Biochemist: The target is a bacterial cytochrome c domain-containing protein: MFSAKSWRVQALGSTVAMLAAMFPQAQAADPKAGQVKAGMCATCHGALGFSTIPNAPHLAGQPAIYIEEQLKQYRSGKRANEVMAVMAKPLTDKEIENLAAWYASIPIEVGQPR

The starting binder is a nanobody: DVQLVESGGGLVQPGGSLRLSCAASGFTFSTYIMGWFRQAPGKEREFIGAIDGRGDQTFYAVSVKGRFTISRDNSKNTLYLQMNSLRPEDTAVYYCAALSFDSRYPGSGKIYWGQGTLVTVSS

The two are predicted to dock like this:
């Protein structure tokens, strides 16, 4: 009685636990929230991440993990830049993730060199 | 020397308006991106908005968009912040900032701050 029915009960319990584990734990970045937050970045980096400032790089289409790592390094001081340190200091990890997702989502097209 | 001097702060009732000015000297004003920041007691300095060197593009924090307007007059080397529909939450020290990007010096991203002007929104 115990051995035959115990694995069916555990199988049903495992199925329920696996379904519960598949729900709501997605930590998906939110590029729409990133776009809203990017208003603080746009004067230097451009509204769509295309900069006209010599020392402010283009952000459009840069890999999200690169942007995230650089913002964290500016915030911590590991990457030095006085302007970016001030801009990055109040950012939460979630805001950094969202900003990175927004800029990475901007399509770019590479032209032929002239 | 770079100098940024804010003025126009004071006590104002909720729903009121104030106009802040920032007189700039010691640099070529028209080539700098200018910004406004604020710092409420016990909080981090908060970005308000910025304006490019020509005055063509402005950007605002969500908390002030539609209520605050940034402008500049490059002939007078003056940055402005028009604040309308003021709320008690807008109480802070407001700072003018100049963002230096001098391509002659690698890593030259510098920010120059004014001393700030206090805005108090209270009945």
């Amino acid at each position: 009685m115990f051995s035959a029915k115990s694995w069916r009960v555990q199988a049903l319990g495992s199925t329920v636990a696996m379904l519960a584990a598949m729900f709501p734990q997605a930590q998906a970045a939110d590029p729409k929230a990133g776009q809203v937050k990017a208003g603080m970045c746009a004067t230097c980096h451009g509204a769509l991440g295309f900069s006209t400032i010599p020392n402010a790089p283009h952000l459009a289409g840069q890999p999200a993990i690169y942007i995230e790592e650089q913002l964290k390094q500016y915030r911590s001081g590991k990457r030095a830049n006085e302007v970016m340190a001030v801009m990055a200091k109040p950012l939460t990890d979630k805001e950094i993730e969202n900003l990175a997702a927004w800029y990475a989502s901007i399509p770019i097209e590479v032209g032929q060199p002239r | 020397d770079v100098q940024l001097v804010e003025s126009g702060g004071g006590l104002v009732q909720p729903g009121g308006s104030l106009r802040l000015s920032c007189a700039a000297s010691g640099f070529t004003f028209s080539t700098y991106i200018m910004g406004w920041f604020r710092q409420a007691p016990g909080k981090e300095r908060e970005f308000i908005g910025a304006i490019d060197g020509r005055g063509d593009q402005t950007f605002y924090a969500v908390s002030v968009k539609g209520r605050f307007t940034i402008s500049r007059d490059n002939s007078k080397n003056t940055l402005y912040l028009q604040m309308n529909s003021l709320r008690p939450e807008d109480t802070a020290v407001y700072y003018c900032a100049a963002l230096s990007f001098d391509s002659r010096y690698p890593g030259s991203g510098k920010i120059y701050w004014g001393q700030g002007t206090l805005v108090t929104v209270s009945s």

Where do they meet?

Structural biologist: The site includes the target's helical Met40, Thr43, Val83, Val86 and Met87, and a loop carrying Ile53 and Asn55. The nanobody uses all three CDR loops plus its framework Phe37, Phe47 and Trp113. Numbering is sequential along each chain, not an antibody scheme. All structures and outcomes here are computed predictions, untested by experiment.

Biochemist: What about the binder changes Asp52Thr and Phe59Val, in CDR2?

Structural biologist: Asp52 grazes target Thr43, while Phe59 rests against target Ala42 and Thr43. The modelled interaction stays about the same, so the starting design remains the current lead. Both new side chains meet target Thr43, and the valine also reaches Gly39 and Met40, perhaps offsetting the lost ring.

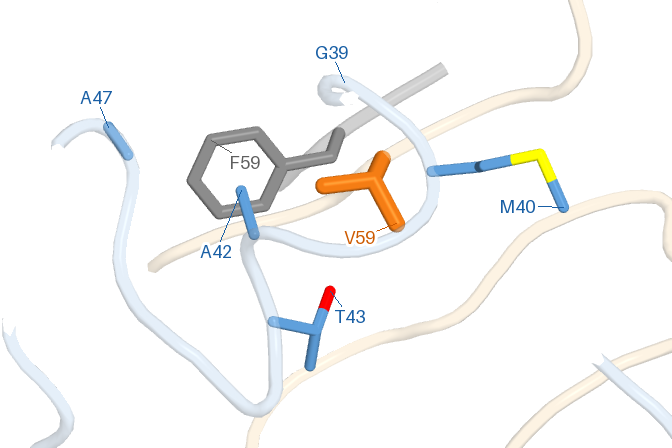
Phe59Val, with the old side chain gray, the new one orange, and target Gly39, Met40, Ala42, Thr43 and Ala47 blue. Throughout, dashed lines are the polar contacts of just the one model drawn; only those that persist from model to model count as bonds in the text.

Biochemist: And Ser108Asp with Lys110Ser, in CDR3?

Structural biologist: Ser108 hydrogen-bonds to target Asn55, and Lys110 brushes target Glu82 and Val83. Predicted strength hardly moves, and neither change is kept. The Asn55 bond goes, as does binder Phe47's contact with target Met40, but a new hydrogen bond from binder Trp113 to target Glu82 may compensate.

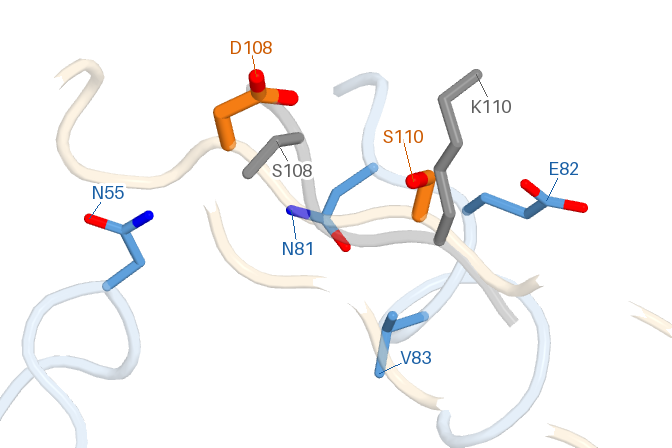
Ser108Asp and Lys110Ser with target Asn55, Asn81, Glu82 and Val83.

Biochemist: What does Gly109Ala do between those positions?

Structural biologist: The glycine shares a backbone-to-backbone hydrogen bond with target Glu82. The modelled interaction is essentially unchanged, so glycine stays. Alanine trades that bond for packing against target Val83, and binder Lys110 gains a salt bridge to target Glu82, apparently an even exchange.

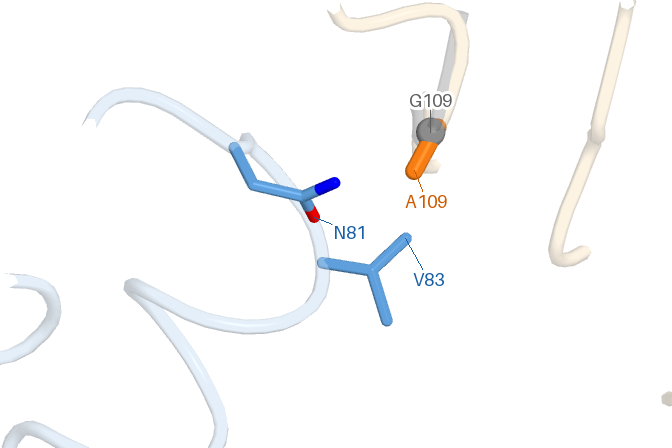
Gly109Ala with target Asn81 and Val83.

Biochemist: Back in CDR2, how do Ile51Thr and Gly55Asp fare?

Structural biologist: Ile51 only skims target Thr43, and Gly55 has no consistent partner. The modelled interaction gets stronger, and this mutant becomes the current lead. Neither new residue adds a contact itself. Elsewhere, binder Ala50 hydrogen-bonds through its backbone to target Thr43, binder Arg54 bonds to the backbone of target Thr52, and framework Glu44 meets target Lys89. The pair may settle the loop into a better position, though I can't separate their contributions.

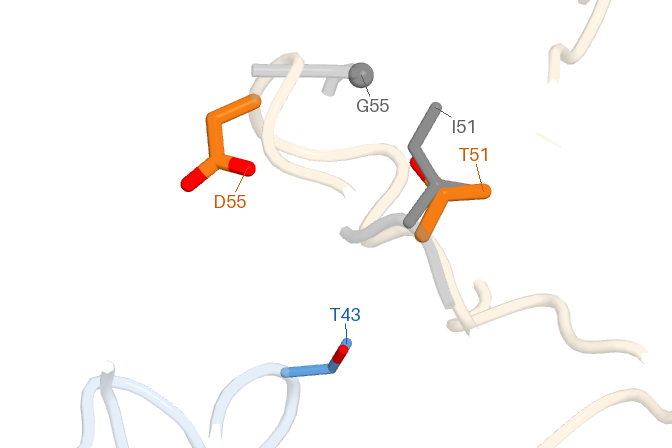
Ile51Thr and Gly55Asp with target Thr43.

Biochemist: On that background, what about Phe59Leu with Ile111Met?

Structural biologist: Phe59 now lies against target Ala42, Thr43 and Ala47, and Ile111 in CDR3 against target Val83 and Val86. The modelled interaction gets far weaker, so both are dropped. No reliable bound arrangement emerges. Reshaping two separate packing patches at once may be too disruptive.

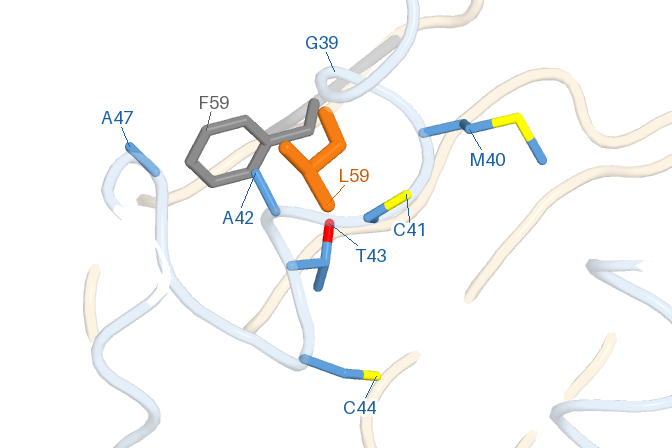
Phe59Leu, laid onto the earlier design's pose, with target Gly39 through Cys44 and Ala47.

Biochemist: Suppose CDR3 takes Asp102Glu and Ser103Asp.

Structural biologist: Asp102 has only glancing contact with target Asn55, and Ser103 sits against target Pro54. Modelled strength holds level, and the current lead stands. Glu102 makes a backbone hydrogen bond to target Asn55, and Asp103 keeps the proline contact. The extra negative charge seems tolerated without being useful.

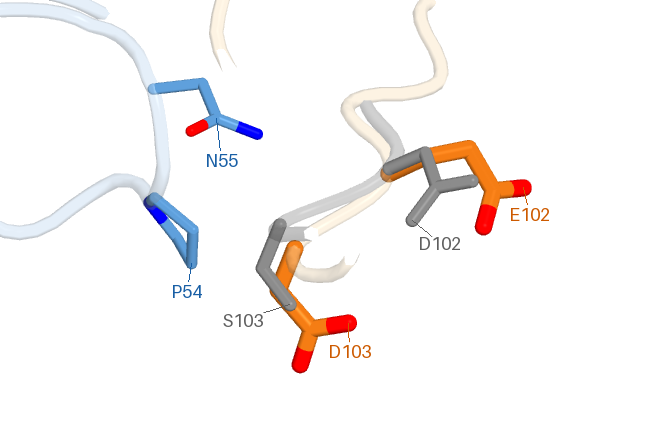
Asp102Glu and Ser103Asp with target Pro54 and Asn55.

Biochemist: What if Phe59Leu comes with Lys110Leu?

Structural biologist: The ring covers target Ala42, Thr43 and Ala47, while the lysine just reaches target Glu82 and Val83. This mutant's modelled interaction is much weaker, and it is set aside. Its placement is too uncertain to read contacts from. Phe59Leu is shared with the earlier large loss, which casts suspicion on it without isolating it.

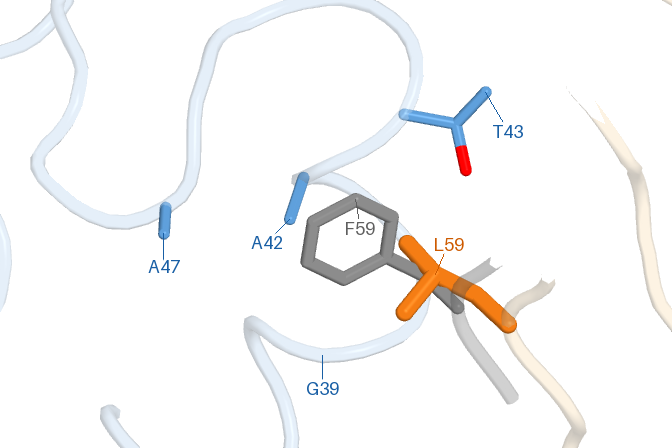
Phe59Leu with target Gly39, Ala42, Thr43 and Ala47.

Biochemist: And Ile111Leu alone?

Structural biologist: Ile111 contacts target Val83 and Val86. The modelled interaction weakens, so isoleucine is retained. Leucine packs against target Glu82 and Val83 and makes a backbone hydrogen bond to Glu82, but leaves Val86. Binder Phe59 also loses target Ala47. The two side chains are isomers, so the position of the branch probably matters to the fit.

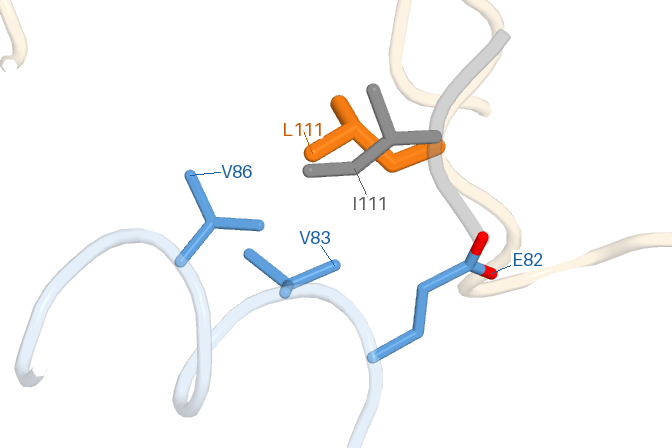
Ile111Leu with target Glu82, Val83 and Val86.

Biochemist: How about Phe101Leu and Lys110Gln, both in CDR3?

Structural biologist: In the current lead, Phe101 leans on target Ile53, and Lys110 lightly touches target Glu82 and Val83. The pair makes the modelled interaction weaker and is not kept. The replacements have the same partners, so the contacts don't explain the loss. A smaller nonpolar surface or the missing positive charge could contribute.

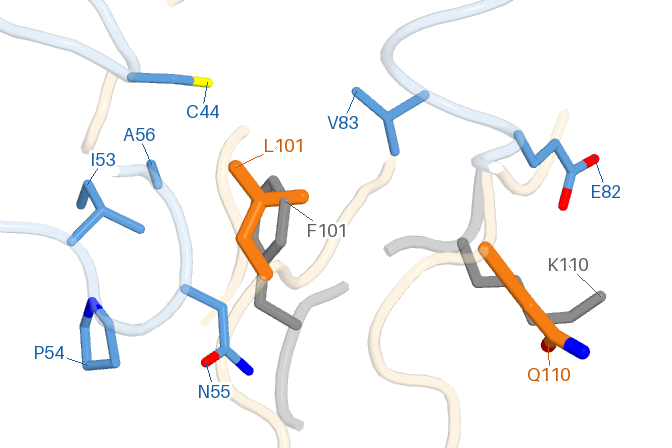
Phe101Leu and Lys110Gln with target Cys44, Ile53, Asn55, Glu82 and Val83.

Biochemist: What happens with Phe59Met and Tyr105Asn?

Structural biologist: Phe59 has its patch of target Ala42, Thr43 and Ala47, and Tyr105 in CDR3 grazes target Asn55. The modelled interaction becomes far weaker, leaving the current lead in place. Asn105 still grazes the same residue, but Met59 finds no lasting partner. Binder Arg54 loses its bonds to target Thr52, and binder Val62 comes off target Val36. A flexible chain may be a poor substitute for a flat, rigid ring.

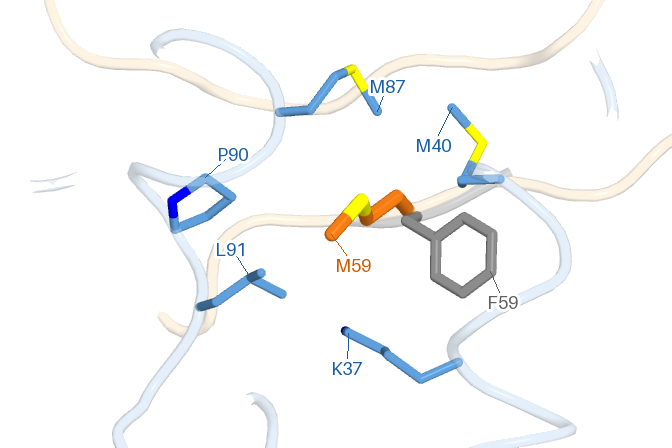
Phe59Met, with the old binder laid onto the new pose, beside target Lys37, Met40, Met87, Pro90 and Leu91.

Biochemist: And Phe59Leu paired with Pro106Leu?

Structural biologist: Phe59 starts on that same patch, and Pro106 in CDR3 scarcely meets target Asn55. Here the modelled interaction gets weaker, and both are discarded. The nanobody shifts, putting Leu59 against target Lys37, Met40, Met87 and Pro90, while Leu106 has no stable contact. Binder Phe47 gains target Val86 and Pro90, but binder Ile33, Phe37 and Glu44 lose target Ile53, Met87 and Lys89, respectively. The new packing apparently fails to repay those losses, and removing proline may also loosen CDR3.

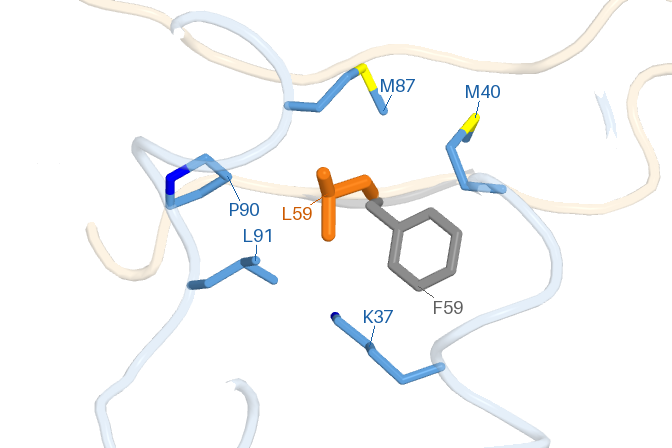
Phe59Leu, with the old binder laid onto the new pose, beside target Lys37, Met40, Met87, Pro90 and Leu91.

Biochemist: What does Ala50Lys do in CDR2?

Structural biologist: Ala50 sits against target Thr43 and hydrogen-bonds to it through the backbone. With lysine the modelled interaction is far weaker, so alanine stays. There is no dependable pose to inspect, but a long, charged side chain probably cannot fit where a methyl group allows close approach.

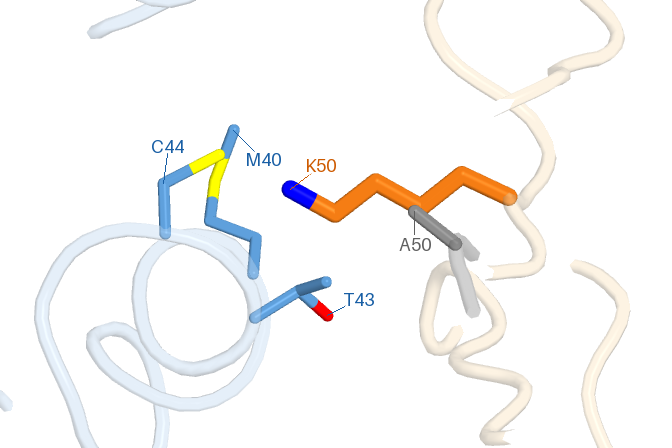
Ala50Lys with target Met40, Thr43 and Cys44.

Biochemist: And Leu99Met, near the start of CDR3?

Structural biologist: Leu99 rests on target Val83. The change strengthens the modelled interaction and joins the current lead. Methionine keeps that partner, while binder Ile111 loses its packing against target Val83 and Val86, so the contacts offer no clear explanation. An unbranched chain might adapt better to the valine.

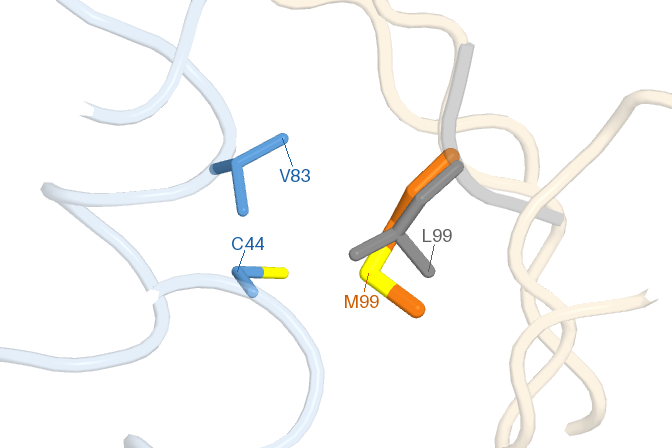
Leu99Met with target Cys44 and Val83.

Biochemist: What about the reversion Thr51Ile, together with Lys110Tyr?

Structural biologist: Thr51 skims target Thr43, and Lys110 now forms a salt bridge with target Glu82. The modelled interaction weakens sharply, and neither is carried forward. The mutant has no convincing placement. Losing the charge pair could be responsible, as could undoing part of the earlier CDR2 change.

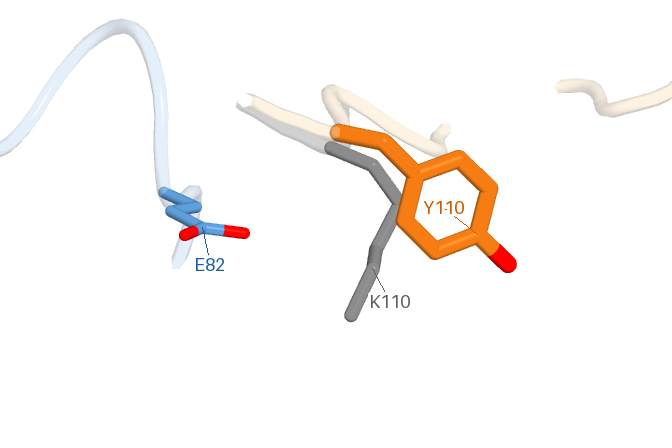
Lys110Tyr with target Glu82.

Biochemist: How do Ile33Thr and Gly109Phe turn out?

Structural biologist: Ile33 in CDR1 spans target Thr43 and Ile53, while Gly109 brushes target Asn81, Glu82 and Val83. The result is a much weaker modelled interaction, so the current lead stays. Phe109 reaches target Asn55, Ala56, Asn81 and Val83, but Thr33 hardly engages the isoleucine's partners. Binder Ala50 loses its bond to target Thr43, and binder Phe59 loses target Ala47. The added ring may prop the surfaces apart, or the smaller, polar threonine may leave a gap.

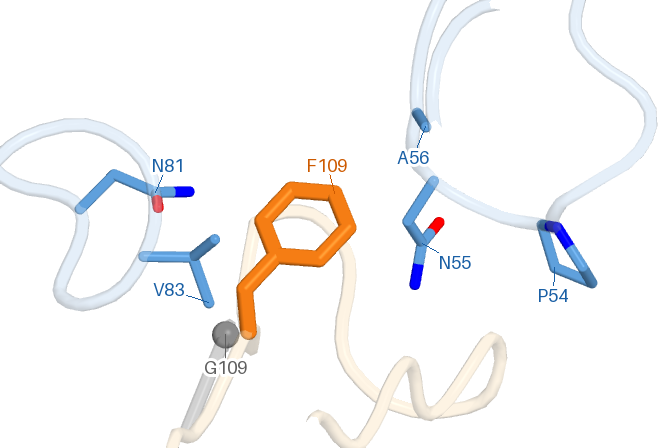
Gly109Phe with target Pro54, Asn55, Ala56, Asn81 and Val83.

Biochemist: And Met99Val with Lys110Tyr?

Structural biologist: Met99 contacts target Val83, and Lys110 pairs with target Glu82. The modelled interaction gets far weaker, and the mutant is dropped. No trustworthy pose is found. Both mutants containing Tyr110 fare badly, suggesting that it fits poorly, although the shorter Val99 could also cost packing.

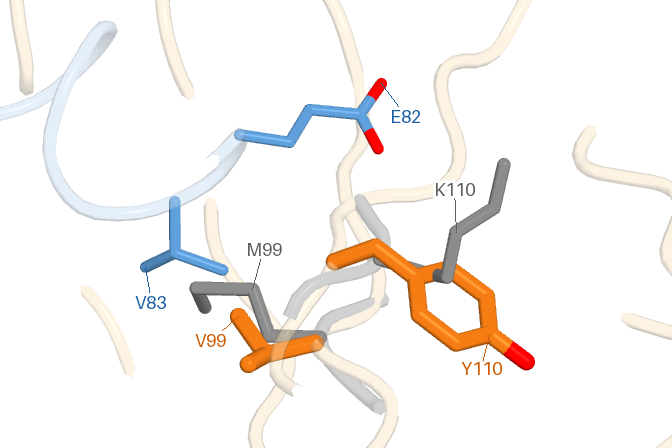
Met99Val and Lys110Tyr with target Glu82 and Val83.

Biochemist: What comes of Gly109Ala with Lys110His?

Structural biologist: Gly109 lightly touches target Asn81, Glu82 and Val83, and Lys110 holds its salt bridge to target Glu82. Together the changes make the modelled interaction stronger, and both enter the current lead. Ala109 packs against target Val83, His110 hydrogen-bonds to target Glu82, and binder Ser103 regains target Pro54. A small nonpolar group beside a compact hydrogen-bonding one seems to suit this spot. Gly109Ala alone is neutral in the starting design, so the gain may depend on histidine or on the intervening changes.

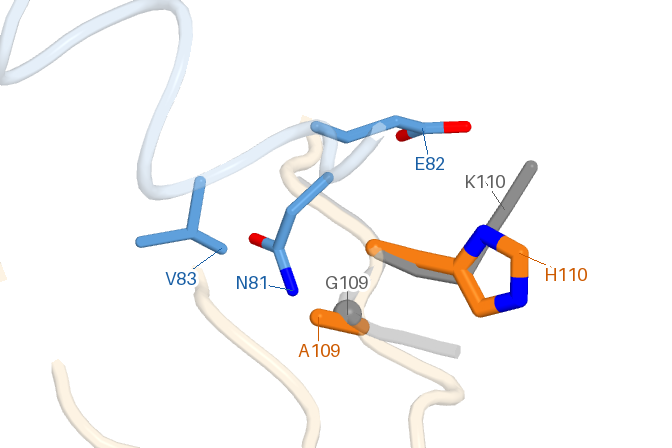
Gly109Ala and Lys110His with target Asn81, Glu82 and Val83.

Biochemist: How does Phe101Trp compare?

Structural biologist: Phe101 nestles among target Cys44, Ile53, Asn55 and Val83. Predicted strength is about the same, so phenylalanine remains. Tryptophan keeps those partners, while binder Ser103 loses target Pro54. There seems to be room for a larger ring but no net benefit.

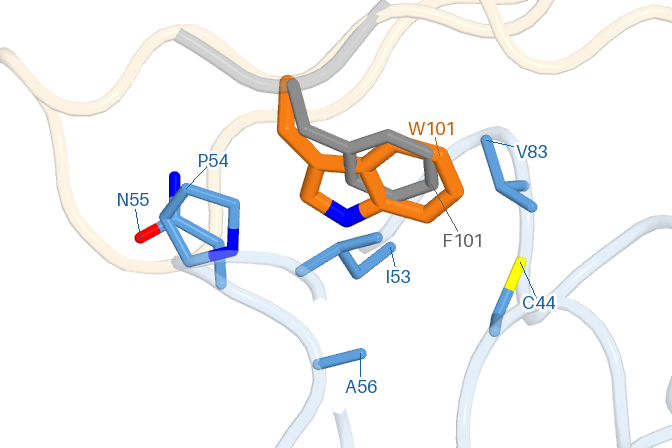
Phe101Trp with target Cys44, Ile53, Pro54, Asn55, Ala56 and Val83.

Biochemist: And Phe101Tyr with Gly107Arg?

Structural biologist: Phe101 has those same neighbours, and Gly107, also in CDR3, just reaches target Asn55 and Asn81. The modelled interaction is far weaker, and neither change is kept. Tyr101 retains only target Asn55, and Arg107 has no regular partner. The hydroxyl may be costly to bury, or replacing glycine may distort the loop.

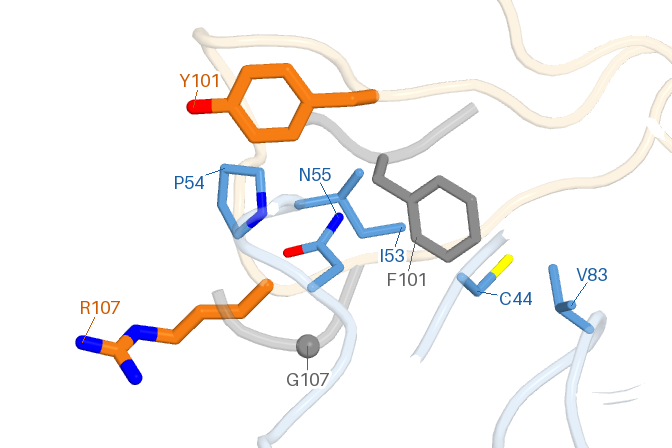
Phe101Tyr and Gly107Arg with target Cys44, Ile53, Pro54, Asn55 and Val83.

Biochemist: Which design comes out best overall?

Structural biologist: The one carrying Ile51Thr, Gly55Asp, Leu99Met, Gly109Ala and Lys110His. Its modelled interaction is far stronger than the starting design's, though confidence in the predicted interface is moderate. Its sequence is: DVQLVESGGGLVQPGGSLRLSCAASGFTFSTYIMGWFRQAPGKEREFIGATDGRDDQTFYAVSVKGRFTISRDNSKNTLYLQMNSLRPEDTAVYYCAAMSFDSRYPGSAHIYWGQGTLVTVSS

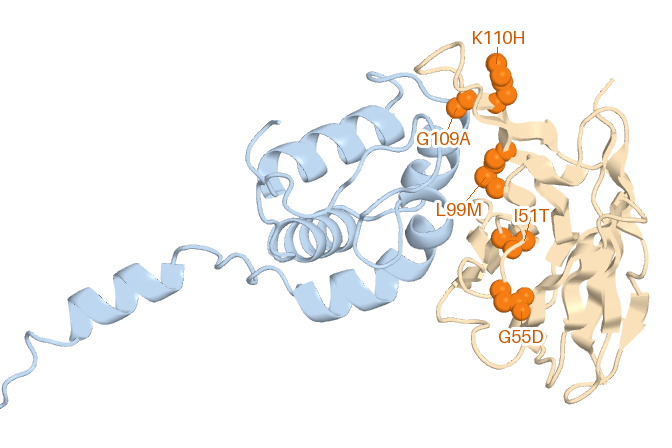
The whole final complex, with the target pale blue, the binder pale orange and side chains that differ from the start as orange spheres.

Biochemist: So what does this target want from a binder?

Structural biologist: The predictions favor closely fitted nonpolar packing edged with hydrogen bonds. Around target Thr43, that means a small binder Ala50 and an aromatic Phe59, with the Thr51 and Asp55 pair apparently helping indirectly. Binder Ile33 and a large ring at 101, phenylalanine or tryptophan, cover target Ile53. Target Val83 suits binder Met99 and Ala109, while target Glu82 takes hydrogen bonds from binder His110 and the backbone of Ile111. The framework aromatics Phe37, Phe47 and Trp113 cover the hydrophobic patch of target Met40, Val86 and Met87.

In the binder, the predictions disfavor lysine at 50 and leucine at 111. Leucine or methionine at 59 and tyrosine at 110 also look risky, as do threonine at 33, leucine or tyrosine at 101 and phenylalanine at 109, though each appears only alongside another change. Overall, they favor preserving the fit around target Thr43 and Ile53 while making modest adjustments near target Glu82 and Val83.